A binder to this site faced a mixed chemical surface: exposed strands and nearby loops on which acidic and basic side chains, costly to bury without a partner, lay beside valines and tryptophans. The target was a replication initiation factor domain-containing protein from Gammaproteobacteria, possibly a single domain of it, and the binder was a nanobody. Nothing was measured: all structures were predicted, and each effect came from comparing computed interfaces.

Target sequence: MDYHVTRADACVDWVEEGLFDSLSAHLIAYAKDNGISINQQGDWARGQARTLYLGSPQSPVRICLYEKGYEQGGGAPLDWTRLEVRVKPK

Starting nanobody: QVQLQESGGGLVQAGGSLRLSCAASGSVSPLDPIGWYRQAPGKQREFVAISPILQPILAGSVKGRFTISRDNAKNTVYLQMNSLEPEDTAVYYCNVDRGITDYWGQGTQVTVSA

In silico complex, binder last:
Amino acid sequence: MDYHVTRADACVDWVEEGLFDSLSAHLIAYAKDNGISINQQGDWARGQARTLYLGSPQSPVRICLYEKGYEQGGGAPLDWTRLEVRVKPK
Amino acid sequence: QVQLQESGGGLVQAGGSLRLSCAASGSVSPLDPIGWYRQAPGKQREFVAISPILQPILAGSVKGRFTISRDNAKNTVYLQMNSLEPEDTAVYYCNVDRGITDYWGQGTQVTVSA
């Protein structure tokens, strides 16, 4: 089977109080231990609508963890955490 | 290229039930989250439900009345709507939400009469 993958993404979603805090802390520690770049966006001081990026935008693999519920509106759970693994071909 | 085809909409009286279907085709996998949004006239589109890999997620306003299920062999997601209220009247859109890339169906009308 011949194919050319320009981007492959996978997502996992949870609704669980406190999960973003615990998982982001583990991922940040992992990134620091392995020299992986970290970018944090959103209101980390209040713990709202946060996004954590591991890896640079040019990296072949990038991890994105975020509070998905804040994007959705319409009564979506605010403790909705999404983890994305973004893979770029060489 | 993902194609989404909604079906099952219609007119129903308050207290009734409808089951919506969203058949997905093209480059879609069992790992892709598939869900439902709705838009009533003059309102913004709002989240209803999504069926990701682990557990379904529903908006608070429909919890306990709606359920979402997925048949991966058919690449089809179902929205079972029970105890319908006139406020549920809207065009219901199926969506594949992969984070960066979104795909949308054309929508199916649900009308709930008093």

Residues were numbered sequentially along each chain, without an antibody numbering scheme. Each step was made on, and compared with, the best design so far, called the incumbent.

The first step combined P33I in the binder's CDR1 with I57R in CDR2. P33 had rested against target C11, and I57 against target V15, P77 and W80. Predicted affinity was lower, and the starting design remained the incumbent. The variant could not be placed confidently on the target, so its contacts were unknown and neither replacement could be singled out.

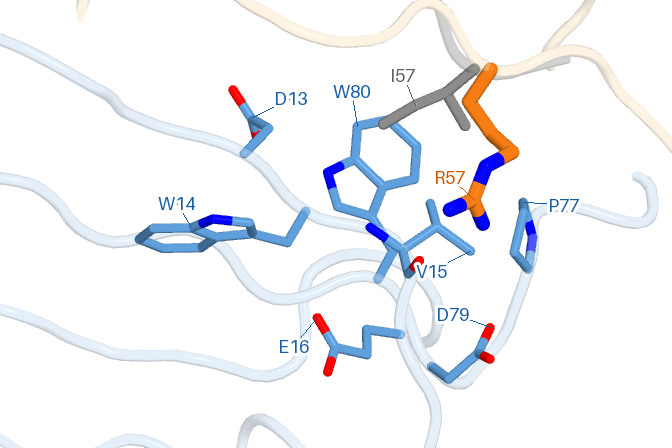
I57R with the variant laid onto the earlier design's pose near target V15, P77 and W80, showing the old side chain in gray, the new one in orange and target residues in blue. Here and below, any dashes link polar atoms that lie close in one sampled model; the discussion ignores those that don't recur across predictions.

P33R alone then replaced the proline lying against target C11. The variant was less likely to bind, by the model, and was discarded. Again no reliable binding geometry emerged. A long, charged side chain may have fitted poorly where a compact ring had sat, and the loop may also have lost useful rigidity.

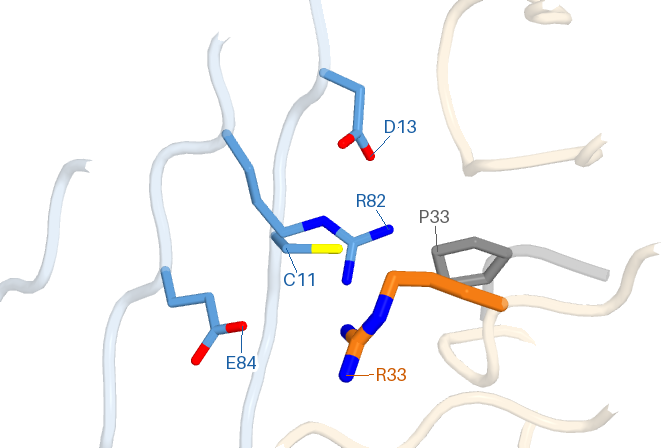
P33R near target C11, D13, R82 and E84.

L58F enlarged a CDR2 residue that only grazed target P77. Predicted affinity was essentially unchanged, and the incumbent stayed. The phenylalanine also just brushed P77, suggesting that the extra bulk found little to cover.

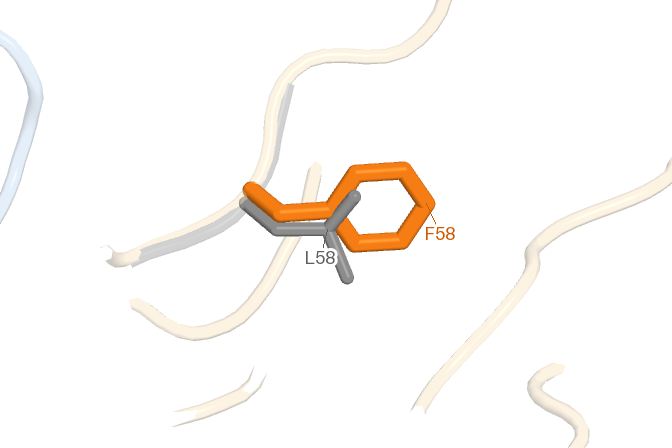
L58F, with no target residue close enough to be drawn.

In CDR3, I100L altered a side chain that lay against target R7 and R86. The modelled interface was about as good as before, and the replacement was not kept. Leucine retained R86 but not R7, so the R7 contact appeared to contribute little.

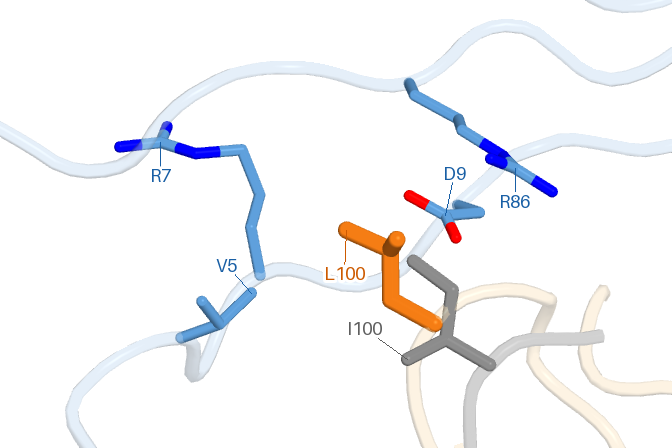
I100L beside target R7, D9 and R86.

P52W and L54R were introduced together in CDR2, where P52 had contacted target D13 and L54 had covered target V12 and W14. The pair was predicted to diminish binding and was dropped. The model found no dependable placement for it. Crowding by tryptophan and a charge on a nonpolar patch were both plausible causes.

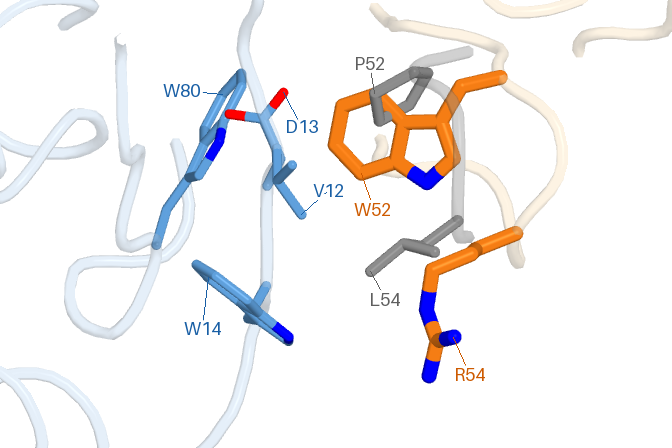
P52W and L54R near target V12, D13, W14 and W80.

I53V shortened a CDR2 residue in marginal contact with target C11. The variant was about equally likely to bind, by the model, and the incumbent stood. Valine made the same glancing contact, so the missing methyl group had probably done little.

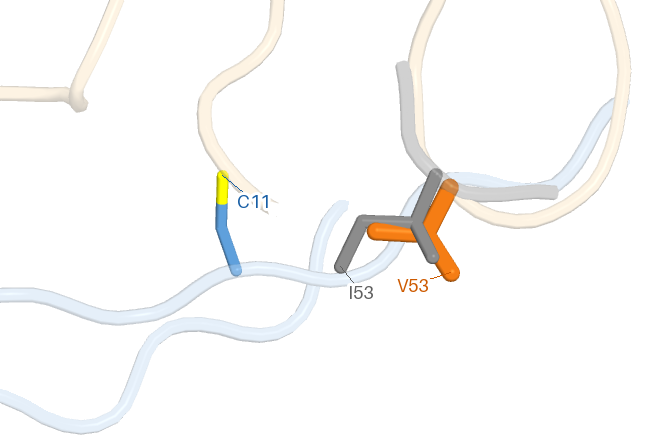
I53V next to target C11.

P52S exchanged the proline against target D13 for serine. The modelled interface improved, and this variant became the incumbent. S52 stayed against D13 and now hydrogen-bonded to it, while binder Q55 settled onto target W14. A small hydroxyl likely suited the carboxylate better than a ring that could donate no hydrogen bond, and removing proline may have let the loop adjust.

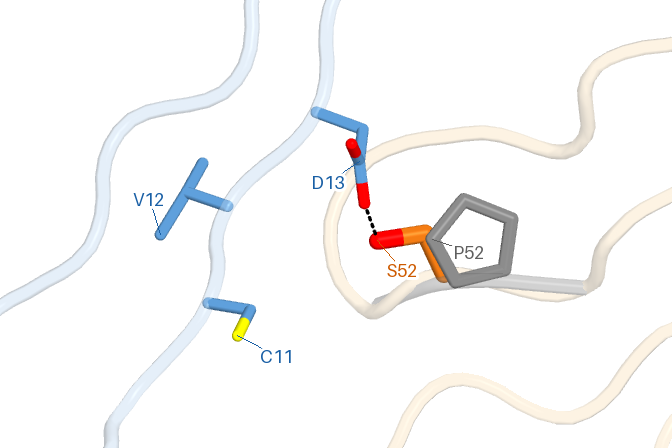
P52S alongside target C11, V12 and D13.

The next step paired L58Y, at the leucine skimming target P77, with D102Y, at a CDR3 aspartate that had no consistent target contact. Predicted affinity was higher, and both were carried forward. Y58 remained peripheral, whereas Y102 hydrogen-bonded to target K68. That bond offered a possible explanation, although neither replacement was tested alone.

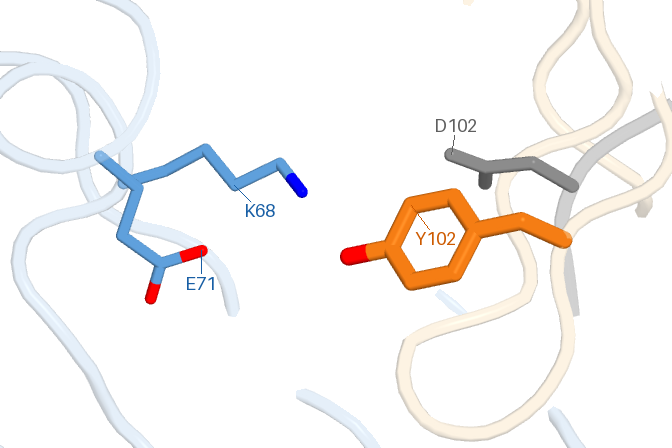
D102Y near target K68 and E71.

I100T put a smaller, polar residue in place of the isoleucine against target R7 and R86. Predicted binding hardly moved, so I100 was retained. Threonine made only faint contact with target D9 and R86, again suggesting that the isoleucine's packing was dispensable.

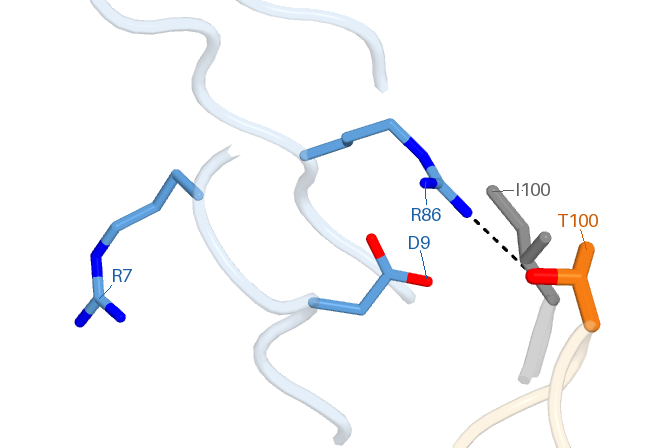
I100T among target R7, D9 and R86.

S29T in CDR1 and P56N in CDR2 changed residues that had no steady contact with the target. Together they were predicted to boost binding, and both entered the incumbent. Neither new residue engaged the target steadily either, so contacts did not explain the gain.

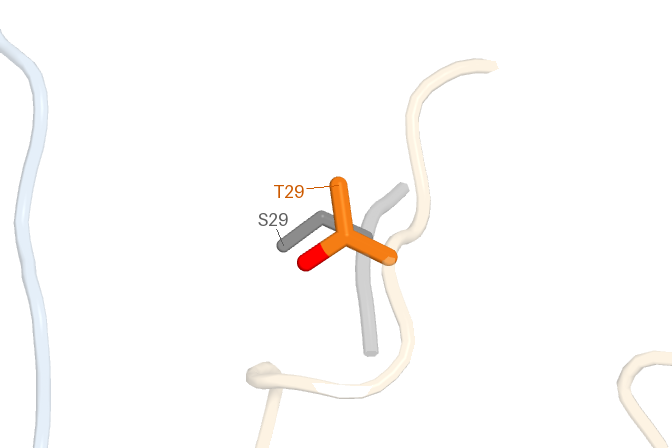
S29T, with no target residue near enough to be shown.

S52G and Q55G removed two CDR2 side chains. S52 had bonded to target D13, while Q55 lay on target W14 and by now also hydrogen-bonded to the backbone of V15. The modelled interface deteriorated sharply, and the pair was rejected. Neither glycine held the target, and binder F47 and I100 lost target Q72 and R7, respectively. Lost polar anchors and a more flexible loop could both have contributed.

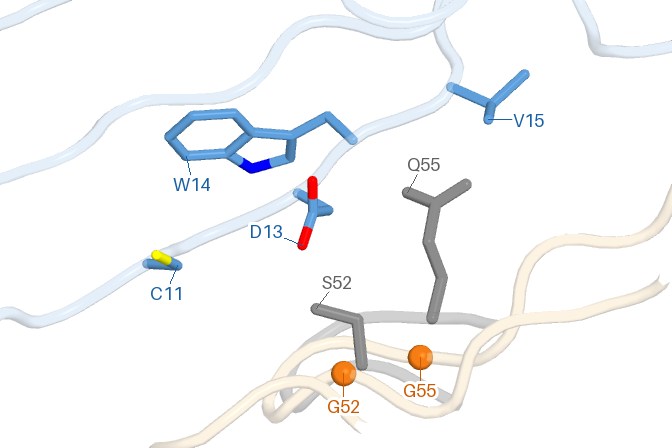
Q55G and S52G along target C11, D13, W14 and V15.

D97G removed the CDR3 carboxylate that formed salt bridges with target K68 and R82, at a position also linked to R82 by a backbone hydrogen bond. Predicted affinity was far lower, and D97 was kept. Glycine made no lasting contact, and binder I100 slipped off target R7. This single replacement indicated that the aspartate was a major anchor, most likely through charge pairing.

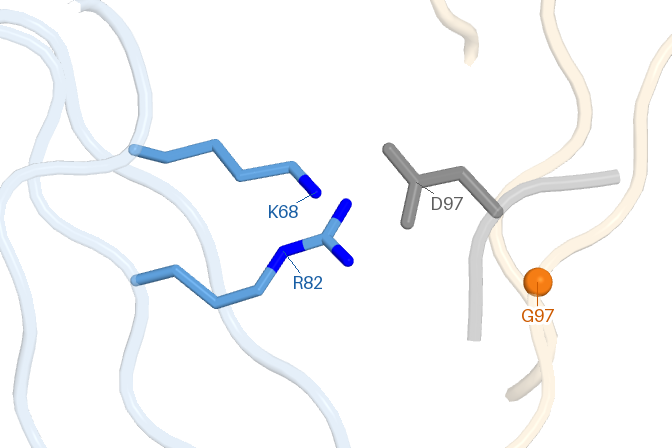
D97G facing target K68 and R82.

L54M and I57L were conservative replacements at the CDR2 residues covering target V12 and W14, and V15, P77 and W80, respectively. The variant was less likely to bind, by the model, and was set aside. M54 preserved the leucine's contacts, but L57 lost P77. Binder S52 gained a hydrogen bond to the target D13 backbone, while framework Y37 and F47 stopped packing against target Q72. Altered shape at position 57 may have shifted the fit, though methionine could not be excluded as a cause.

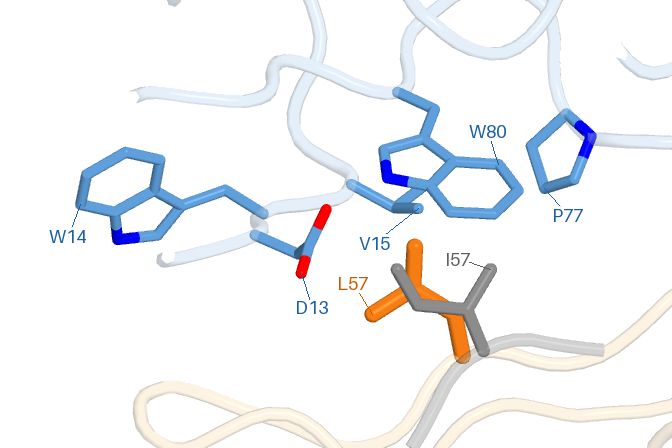
I57L near target V15, P77 and W80.

I57F placed an aromatic ring where isoleucine met target V15, P77 and W80. It was predicted to diminish binding greatly and was not adopted. F57 kept V15 and W80 but traded P77 for D13. Binder F47 moved from target Q72 to P77, and the backbone hydrogen bond between binder G60 and target G75 disappeared. The ring was probably too large, displacing the neighboring framework.

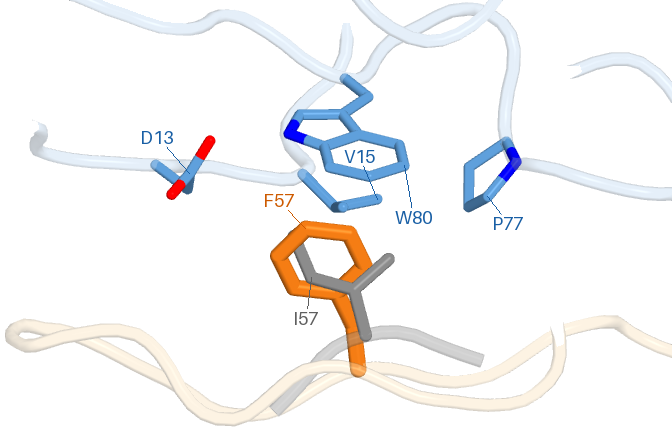
I57F among target D13, V15, P77 and W80.

I57R, now on its own, replaced the same isoleucine against target V15, P77 and W80. Predicted affinity was much lower, and the incumbent was unchanged. No trustworthy complex was obtained. Taken with the leucine and phenylalanine variants, this suggested that the patch required isoleucine's compact, branched shape as well as its nonpolar character.

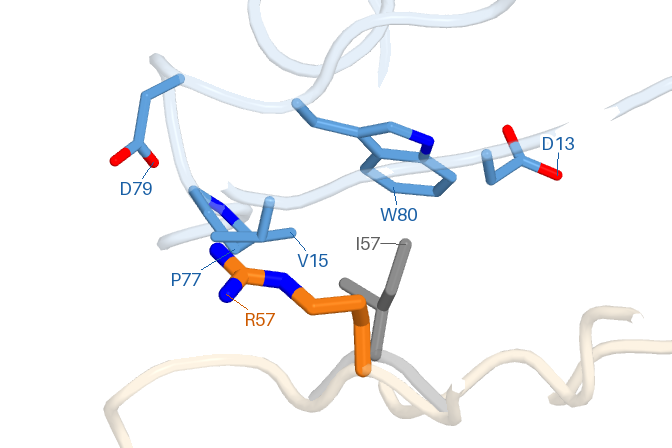
I57R with the variant superimposed on the earlier design's pose, near target V15, P77, D79 and W80.

I34M, at a CDR1 residue with no regular target contact, was combined with I100T, at the isoleucine against target R7 and R86. The modelled interface improved, and the variant took over as incumbent. M34 remained out of contact, but T100 hydrogen-bonded to target D9 and lay against R86. Binder L31 now rested on target A10 and formed a backbone-to-backbone hydrogen bond with C11, and binder S52 reached the D13 backbone. The F47 contact with Q72 and the D97 backbone bond to R82 were lost. Since I100T had been neutral in an earlier background, methionine may have helped by reseating CDR1, but its effect was not isolated.

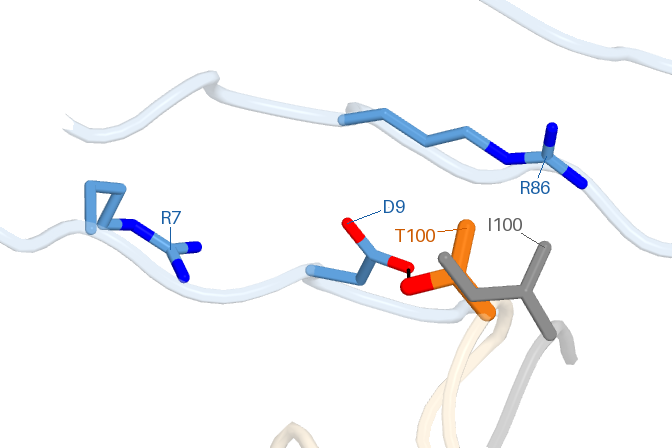
I100T with target R7, D9 and R86.

S52N and T100A changed the serine bonded to the side chain and backbone of target D13, and the threonine engaging target D9 and R86. The variant was far less likely to bind, by the model, and was rejected. N52 touched D13 without hydrogen bonding, and A100 only skirted target R7 and E84. Binder L31 lost its hold on A10 and C11, and Y37 its packing on Q72. Losing both hydroxyls probably loosened the fit, in unknown shares.

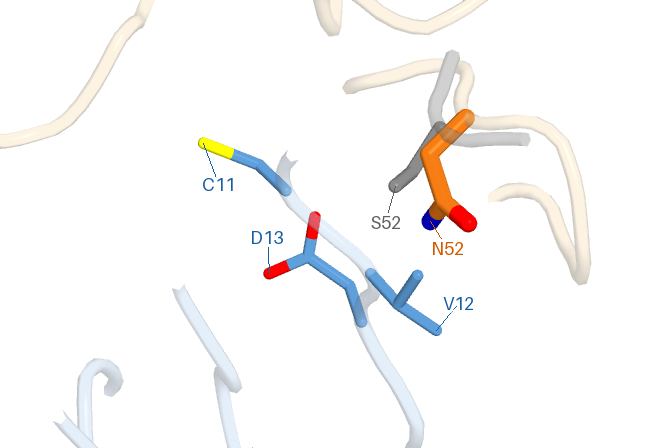
S52N beside target C11, V12 and D13.

L31S and P33H altered CDR1, where L31 engaged target A10 and the C11 backbone, and P33 sat against C11. Predicted affinity fell steeply, and neither was retained. S31 disengaged. H33 kept C11 and hydrogen-bonded to target D13, but binder S52 lost all contact with that aspartate. Histidine may have displaced the serine from its partner, adding to the loss of the leucine.

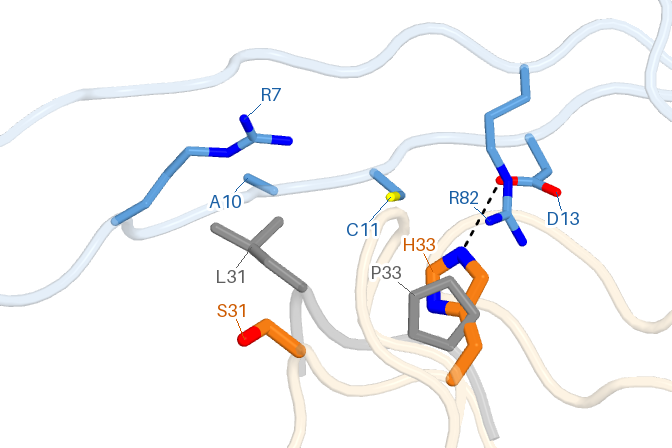
P33H and L31S near target A10, C11, D13 and R82.

I53T, at a CDR2 residue that by then lay against target V12, was paired with D97G, at the aspartate bridging target K68 and R82. The modelled interface deteriorated severely, and the incumbent held. T53 hydrogen-bonded to the target C11 backbone, and binder F47 and I57 picked up Q72 and D13, respectively. However, G97 made no stable contact, and the bonds from binder L31 and S52 to the target backbone were lost. The earlier result for D97G alone made the missing salt bridges the likeliest cause.

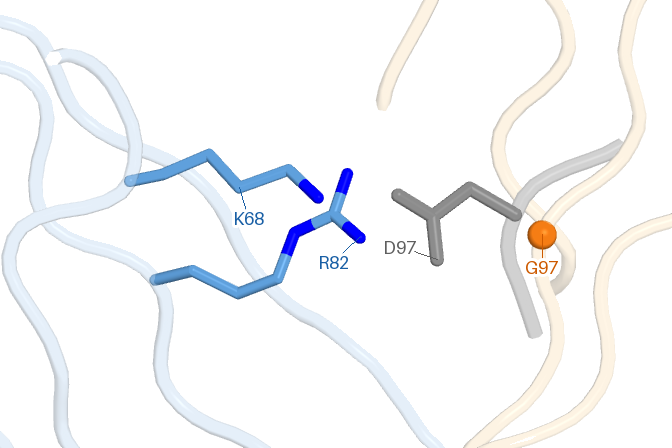
D97G opposite target K68 and R82.

The best design overall was the one formed by adding I34M and I100T. It carried S29T, I34M, P52S, P56N, L58Y, I100T and D102Y, had a confidently modelled interface, and was far more likely to bind than the starting nanobody, by the model.

Final nanobody: QVQLQESGGGLVQAGGSLRLSCAASGSVTPLDPMGWYRQAPGKQREFVAISSILQNIYAGSVKGRFTISRDNAKNTVYLQMNSLEPEDTAVYYCNVDRGTTYYWGQGTQVTVSA

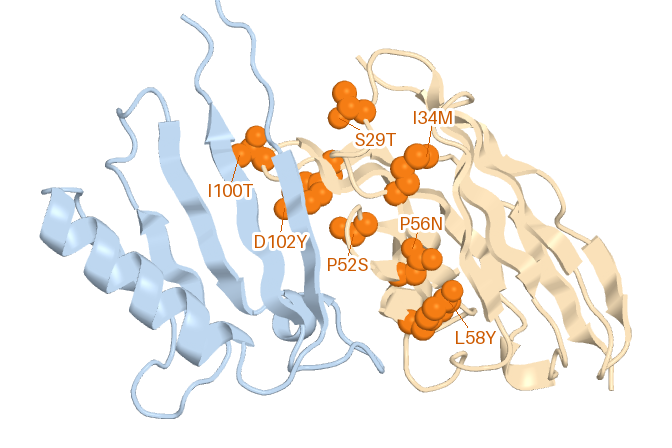
The whole final complex, with the target in pale blue, the binder in pale orange and side chains that differ from the start as orange spheres.

Overall, the predictions favored an acidic residue at binder position 97 to pair with target K68 and R82, isoleucine at 57 to fit V15, P77 and W80, and a small hydroxyl at 52 for D13. Along the target strand from A10 to V15, they favored compact P33, nonpolar L31, I53 and L54, and Q55 with its hydrogen bond to the backbone, although support for several of these came only from paired replacements. Framework Y37, F47, I50 and G60, never varied, held target Q72, G75, A76 and W80. Position 100 tolerated several side chains, with threonine able to reach D9, and position 58 tolerated aromatic rings. The Y102 bond to K68 did not persist in the final model. The predictions argued against removing the charge at 97, placing aromatic bulk or arginine at 57, or putting arginine at 33, and against variants that gained a new contact while giving up an established anchor.